# Substitutions in a nanobody designed against RelE

The starting design is a 126-residue nanobody (VHH) that sits against the bacterial mRNA interferase RelE through its CDR3 loop. All structures and binding effects described here are computed, and none has been measured in the laboratory.

Target sequence: MRYEVEFLETALKEWKALDANTREHFRKKLKERCENPRVPSAKLHGAKDRYKIKLRSAGYRLVYEVEDGRLVVLVIAIGRRDRLEVYAKAARR

Starting nanobody sequence: EVQLVESGGGLVQAGGSLRLFCAASGFTVSAYRIAWLRQAPGKRREWVADIRTDGSTNYADSVKDRFTISRDNAKNTVSLQMNSLKPEDTAIYFCARVEFHPAYGGVYTDRYFDYWGQGTQVTVSS

Structure prediction before any mutation:
Amino acid sequence: MRYEVEFLETALKEWKALDANTREHFRKKLKERCENPRVPSAKLHGAKDRYKIKLRSAGYRLVYEVEDGRLVVLVIAIGRRDRLEVYAKAARR
Amino acid sequence: EVQLVESGGGLVQAGGSLRLFCAASGFTVSAYRIAWLRQAPGKRREWVADIRTDGSTNYADSVKDRFTISRDNAKNTVSLQMNSLKPEDTAIYFCARVEFHPAYGGVYTDRYFDYWGQGTQVTVSS
């Protein structure tokens, strides 16, 4: 059962601001997560079913939420790994 | 190379009808969500209608029951039948391919589309 990707508009704005190489790396990771979106080591704690993707080379992180009822990986926020910045943005979304 | 080409625009009197066509090349239209958007003078581009891979359709409230989006898989085209046209429908009409879907309850903005046609002018005189 394969999940599909959706974006919050704010996250899509952040996605479009990335360089092409960083976007391609995230695209590959999102494709993998759509096959099996729940990765225990990537899980963020809290009431929402949210996970992170890290890019080792670019210092960026992406937060997504899993919505089983619609089979969706919803991209919530993208940002640099500055202390809590991306997670603080995601929490307000 | 992916291309979208709109045609069928023109000048029409209020109450009239037009049919717009979007010819696609470089991809199969049934494999993607395709949308029509329009931009009136001095206004932001706005979503009008879309057709999904399963054939289901969706419409902006302002055009519902007057416009019909359809797809012809054999011709690799999407069309927009526009009936009961009003002066406020005057705009450049674009077809576009959806790259990413908005969240449930979200609105399409230009960022969600990866390929656009050059547009076709529709002018509705009173």
């Amino acid at each position: 059962m394969r999940y599909e990707v959706e974006f919050l508009e704010t996250a899509l704005k952040e996605w479009k601001a990335l360089d092409a190489n960083t976007r391609e790396h995230f695209r590959k990771k999102l494709k993998e997560r759509c096959e099996n979106p729940r990765v225990p080591s990537a899980k963020l704690h809290g009431a929402k079913d949210r996970y992170k993707i890290k890019l080792r080379s670019a210092g960026y992180r992406l937060v997504y939420e899993v919505e089983d009822g619609r089979l969706v990986v919803l991209v919530i926020a993208i940002g640099r790994r500055d202390r809590l910045e991306v997670y603080a943005k995601a929490a307000r979304r | 190379e992916v291309q979208l080409v709109e045609s069928g625009g023109g000048l029409v009197q209020a109450g009239g009808s037009l049919r717009l066509f979007c010819a696609a090349s470089g991809f199969t239209v049934s494999a993607y969500r395709i949308a029509w958007l329009r931009q009136a003078p001095g206004k932001r581009r706005e979503w009008v209608a879309d057709i999904r891979t399963d054939g289901s359709t969706n419409y902006a409230d302002s055009v519902k029951d007057r416009f019909t989006i359809s797809r012809d898989n054999a011709k690799n085209t999407v069309s927009l039948q526009m009936n009961s046209l009003k002066p406020e429908d005057t705009a450049i009409y674009f077809c576009a391919r959806v790259e990413f879907h908005p969240a449930y309850g979200g609105v399409y903005t230009d960022r969600y589309f990866d390929y656009w046609g050059q547009g076709t002018q529709v002018t509705v005189s009173s």

Residues are numbered sequentially along each chain, not by an antibody scheme. In the nanobody, H101 and A103 form main-chain hydrogen bonds with strand residue F7 of RelE, while F100 rests against target F7, L12 and W15. Binder E99 makes salt bridges to target K16 and R27, and binder Y104 lies against target R70. Further along CDR3, T109, R111 and Y112 gather around target E9. Each round alters the reference, meaning the best design so far, and every substitution is in the nanobody.

Round 1. F100L is predicted to be very harmful. The phenylalanine lies in the hydrophobic patch formed by target F7, L12 and W15, whereas the leucine variant cannot be placed on RelE with confidence. Leucine is also nonpolar, so the loss suggests that the size or flat shape of the ring matters. F100 stays.

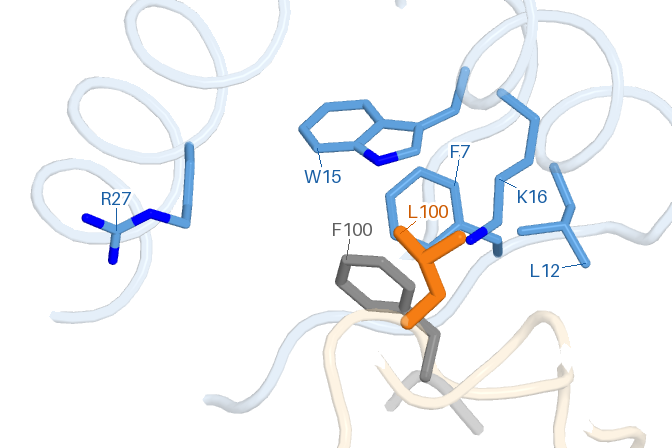
F100L is shown with the old side chain in gray, the new one in orange, and target F7, L12, W15, K16 and R27 in blue. Dashes in these pictures mark polar contacts in a single prediction; the description keeps to bonds found in a majority of the models.

Round 2. With Y104K and R111E together, computed binding goes up. R111 pairs with target E9 but lies near the like-charged target K13, while E111 forms a salt bridge with target K16, which loses its pairing with binder E99. Position 104 gives up its packing on target R70 and only grazes target E6, and binder H101 gains a main-chain bond to target V5. An acid plausibly suits this lysine-bearing surface, although neither substitution can be credited alone. Both are carried forward.

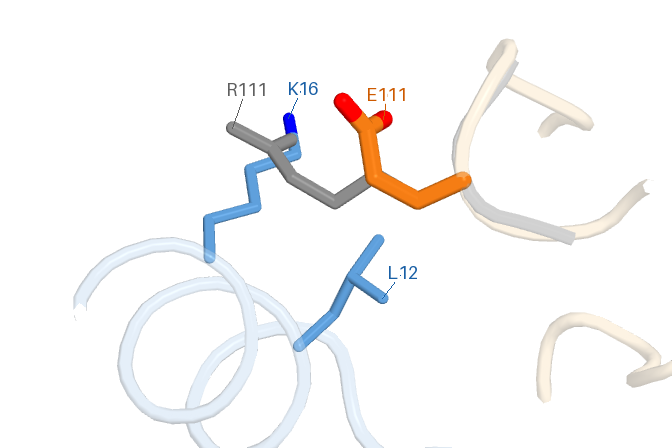
R111E is shown near target L12 and K16, with the old binder laid onto the new pose.

Round 3. H101G is predicted to improve binding. The histidine side chain hydrogen bonds to target E4 and lies against E4 and E6. Glycine gives this up but keeps the main-chain bonds to target V5 and F7. Elsewhere, binder R33 gains a salt bridge to target E6 and binder R52 settles against target E4, while E111 loses its salt bridge to target K16. Removing the side chain may give the arginines better access to the acidic strand. This variant becomes the reference.

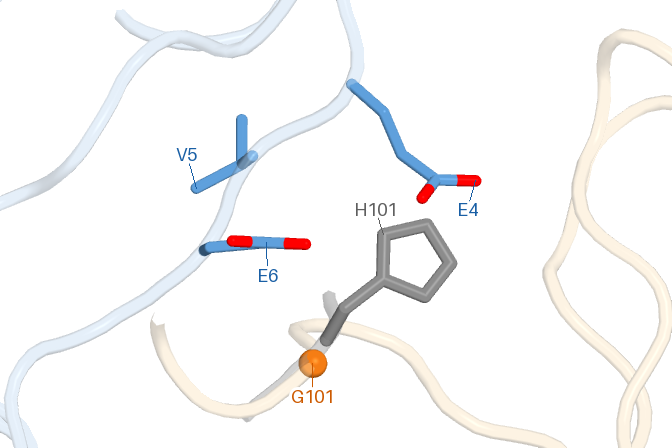
H101G is shown beside target E4, V5 and E6.

Round 4. F100E is computed to be strongly unfavorable. In the reference, the ring now contacts target V5, F7 and W15, and with glutamate no reliable complex emerges. Burying a carboxylate among these nonpolar side chains would probably be costly, and the substitution is dropped.

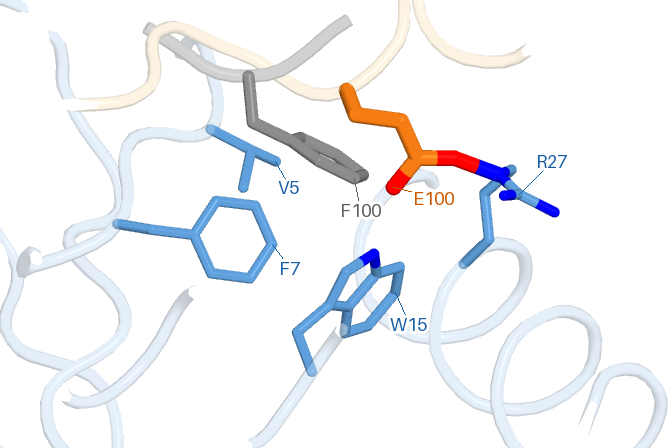
F100E is shown with target V5, F7, W15 and R27.

Round 5. The F100I variant is predicted to bind far worse. Packing on target V5, F7 and W15 gives way to an uncertain binding position, so there are no new contacts to interpret. In this reference, a branched aliphatic side chain appears to be a poor stand-in for the ring. Phenylalanine is retained.

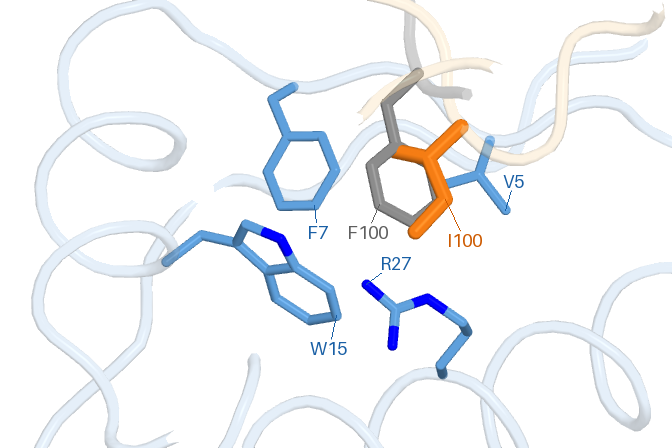
Target V5, F7, W15 and R27 are drawn around F100I.

Round 6. R33T, in CDR1, is predicted to impair binding. Arginine forms salt bridges with target E4 and E6, whereas threonine offers only a hydrogen bond to E4. Binder R52 also stops packing on that glutamate. The likely cost is the loss of a positive charge with enough reach to serve both acids, and R33 is kept.

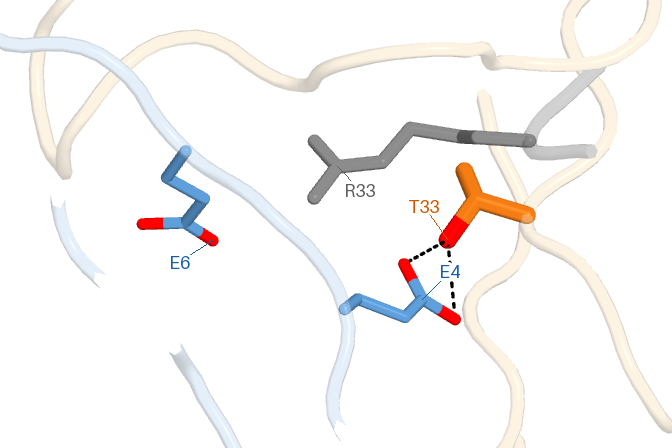
R33T is shown with target E4 and E6.

Round 7. R52K, in CDR2, leaves computed binding about the same. Lysine still lies against target E4 and near the like-charged target R70, but it lacks the arginine's salt bridge to target E6. That bridge seems dispensable, perhaps because binder R33 also pairs with E6. The reference is unchanged.

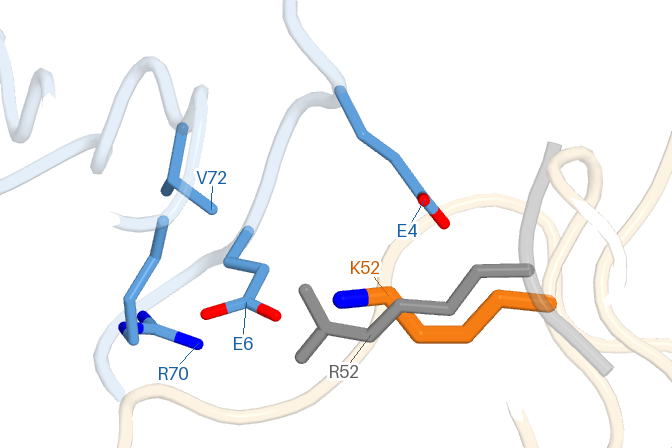
R52K is shown among target E4, E6, R70 and V72.

Round 8. A103Y is predicted to be harmless, with no clear gain. The main-chain bond to target F7 persists, and the larger side chain extends the packing from target L74 to L8 and R70. There is evidently room for a ring here, but more contact does not by itself raise predicted binding. Alanine stays.

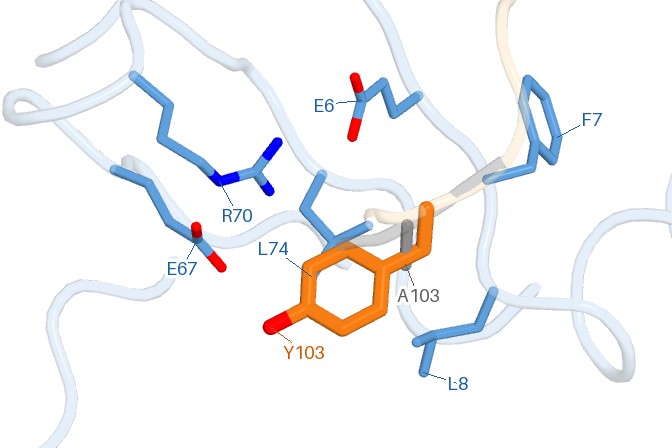
A103Y is shown with target E6, F7, L8, E67, R70 and L74.

Round 9. F100I and Y112H together are computed to be roughly neutral. I100 touches target V5 and F7 but lacks the phenylalanine's contact with W15, and H112 rests on target L12 as the tyrosine does. Since F100I alone is predicted to be very harmful in the same reference, Y112H appears to compensate, though the contacts do not show how. The pair is not adopted.

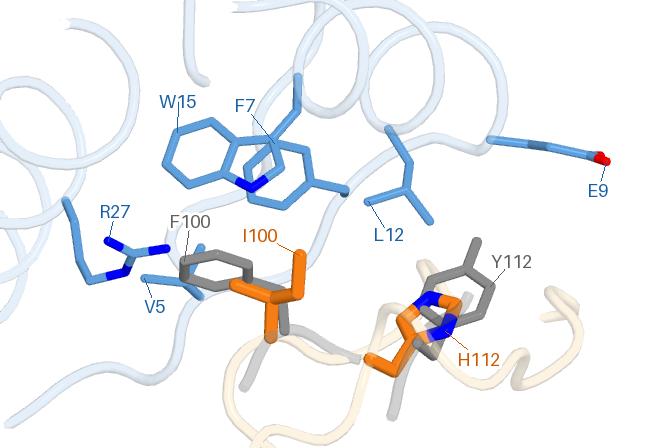
F100I and Y112H are shown with target V5, F7, E9, L12, W15 and R27.

Round 10. With F100M, computed binding goes down sharply. Methionine reaches the same target residues as phenylalanine, V5, F7 and W15, and adds R27, so the contacts alone do not explain the drop. A flexible chain may fill the patch less snugly than a rigid ring. The reference keeps F100.

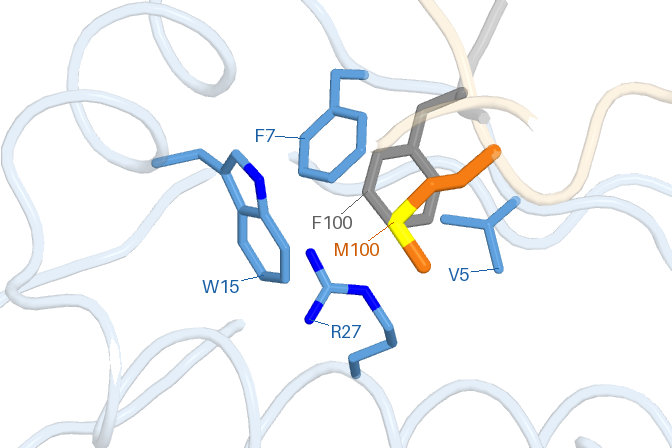
F100M is shown beside target V5, F7, W15 and R27.

Round 11. K104Q is predicted to make little difference. In the current reference the lysine lies against target R70, and glutamine does the same. This contact seems not to depend on the charge at position 104, and K104 remains.

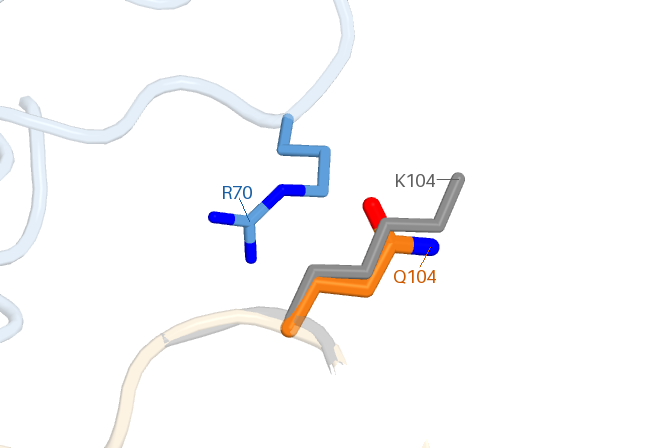
K104Q is shown next to target R70.

Round 12. Y112H on its own is predicted to be helpful. Either ring packs against target L12, so the direct contact does not account for the gain. Elsewhere, binder T53, A103 and E111 gain packing on target E4, L8 and K16, respectively, while a backbone hydrogen bond from E111 to K16 is lost. The smaller ring may let the whole nanobody seat itself better. H112 enters the reference, and comparison with round 9 suggests that F100I still carries a cost when histidine is present.

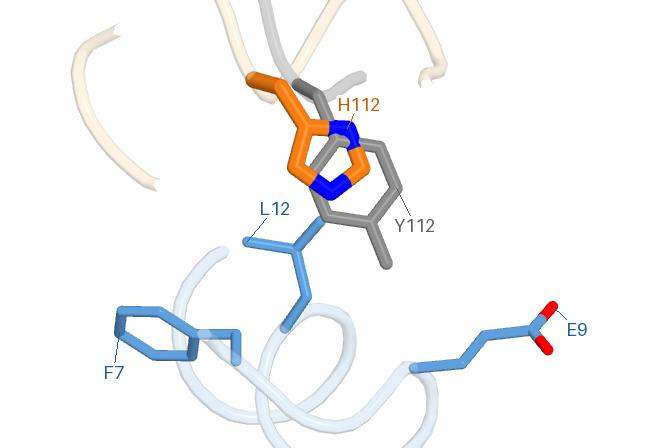
Y112H is shown with target F7, E9 and L12.

Round 13. H112S is predicted to impair binding severely. Histidine covers target L12, whereas serine makes no lasting contact with RelE, and binder K104 also comes away from target R70. New contacts from binder R52 and E99 do not make up for this. Position 112 probably needs enough bulk to reach the leucine, and histidine is kept.

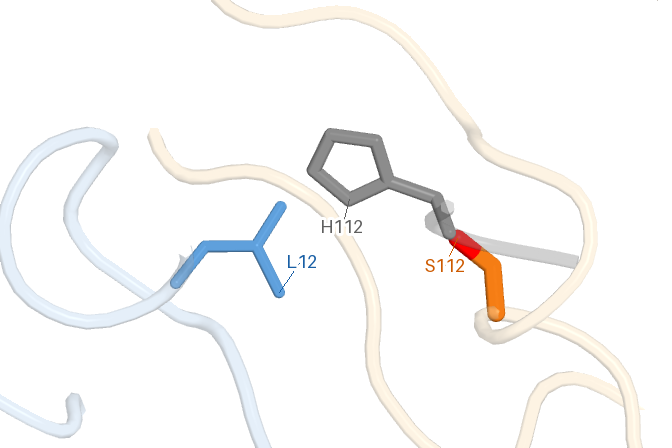
H112S is shown beside target L12.

Round 14. The D54A variant is predicted to bind about as well as the reference. This CDR2 aspartate only brushes target L71, and alanine has similarly faint contact with target E4 and L71. The position appears peripheral, and the substitution is not carried forward.

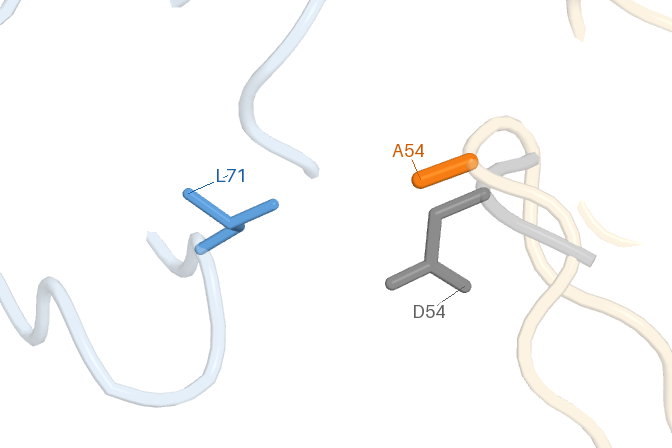
D54A is shown near target L71.

Round 15. E111D is computed to be neutral. In the current reference, glutamate packs on target K16 and forms a salt bridge with it, and aspartate preserves both interactions. The flexible lysine can presumably meet an acid of either length. E111 stays.

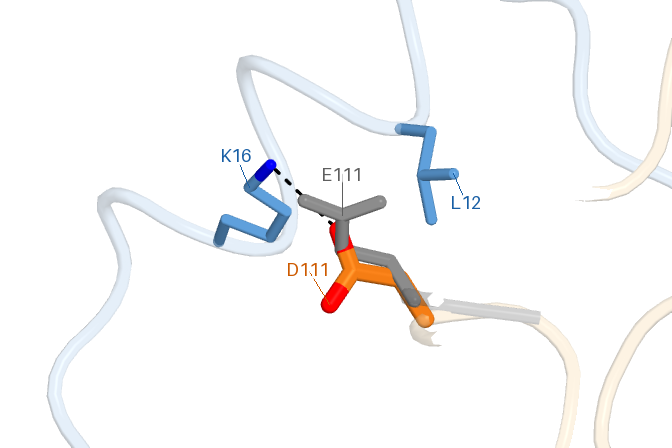
E111D is shown with target L12 and K16.

Round 16. R33N is computed to be highly unfavorable. As with threonine, the salt bridges to target E4 and E6 are reduced to a hydrogen bond with E4. Binder R52 also shifts its salt bridge from E6 to E4, so target E6 loses its arginine partners. Both replacements at position 33 point to a need for a long, positive side chain, and arginine is retained.

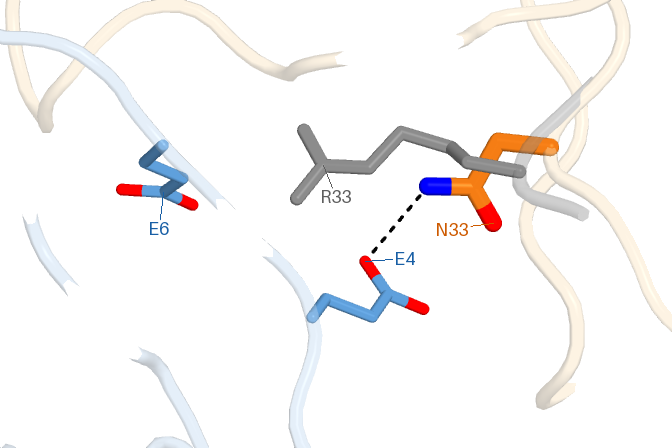
Target E4 and E6 are drawn beside R33N.

Round 17. E99D is predicted to be harmful. Both acids form a salt bridge with target R27, but with aspartate, target L12 loses its contact with binder H112 and meets F100 instead. The shorter side chain may shift the loop in order to keep its partner. The reference keeps E99.

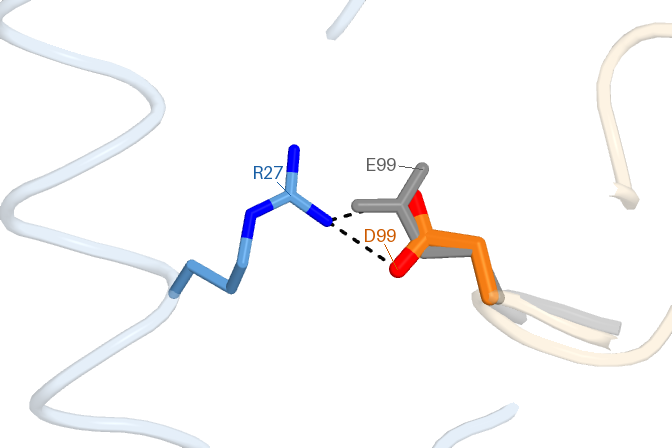
E99D is shown next to target R27.

Round 18. With F100Y and P102N together, the nanobody is predicted to bind much worse. Y100 keeps target V5 and F7 but exchanges W15 for L12, while N102, like the proline, barely reaches RelE. Binder K104, E111 and H112 all lose their packing, which suggests a wider disturbance of CDR3. The added hydroxyl, the loss of proline's rigidity, or both could be responsible. Neither substitution is adopted.

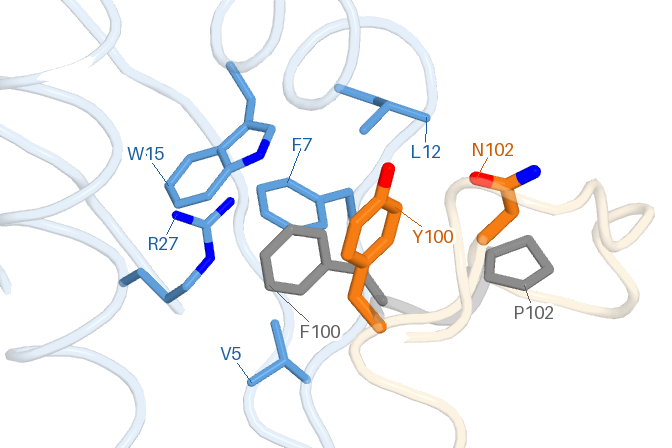
F100Y and P102N are shown with target V5, F7, L12, W15 and R27.

The best design overall is the reference set in round 12, which carries H101G, Y104K, R111E and Y112H. It is predicted to bind far better than the starting design, and its interface is modelled with moderate confidence.

Final nanobody sequence: EVQLVESGGGLVQAGGSLRLFCAASGFTVSAYRIAWLRQAPGKRREWVADIRTDGSTNYADSVKDRFTISRDNAKNTVSLQMNSLKPEDTAIYFCARVEFGPAKGGVYTDEHFDYWGQGTQVTVSS

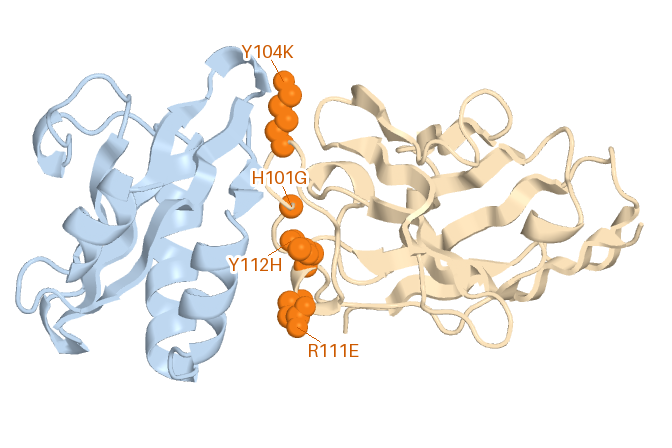
The final complex is shown with RelE in pale blue, the nanobody in pale orange, and side chains that differ from the start as orange spheres.

The predictions favor a binder whose CDR3 backbone pairs with the RelE strand at V5 and F7, here through G101 and A103, with glycine preferred over histidine at position 101. They favor phenylalanine at position 100, against target V5, F7 and W15, and a ring at position 112 over target L12, where histidine does better than tyrosine. Around this core they favor complementary charges: arginine at position 33 for target E4 and E6, and glutamate at position 99 for target R27. Either acid serves at position 111 opposite target K16, although its contribution is not separated from that of Y104K.

Binder positions 52, 54, 103 and 104 tolerate the single substitutions tried, without predicted gain. The changes to avoid are aliphatic or acidic side chains at position 100, the F100Y and P102N pair, short neutral residues at position 33, a shorter acid at position 99, and a side chain at position 112 too small to reach target L12.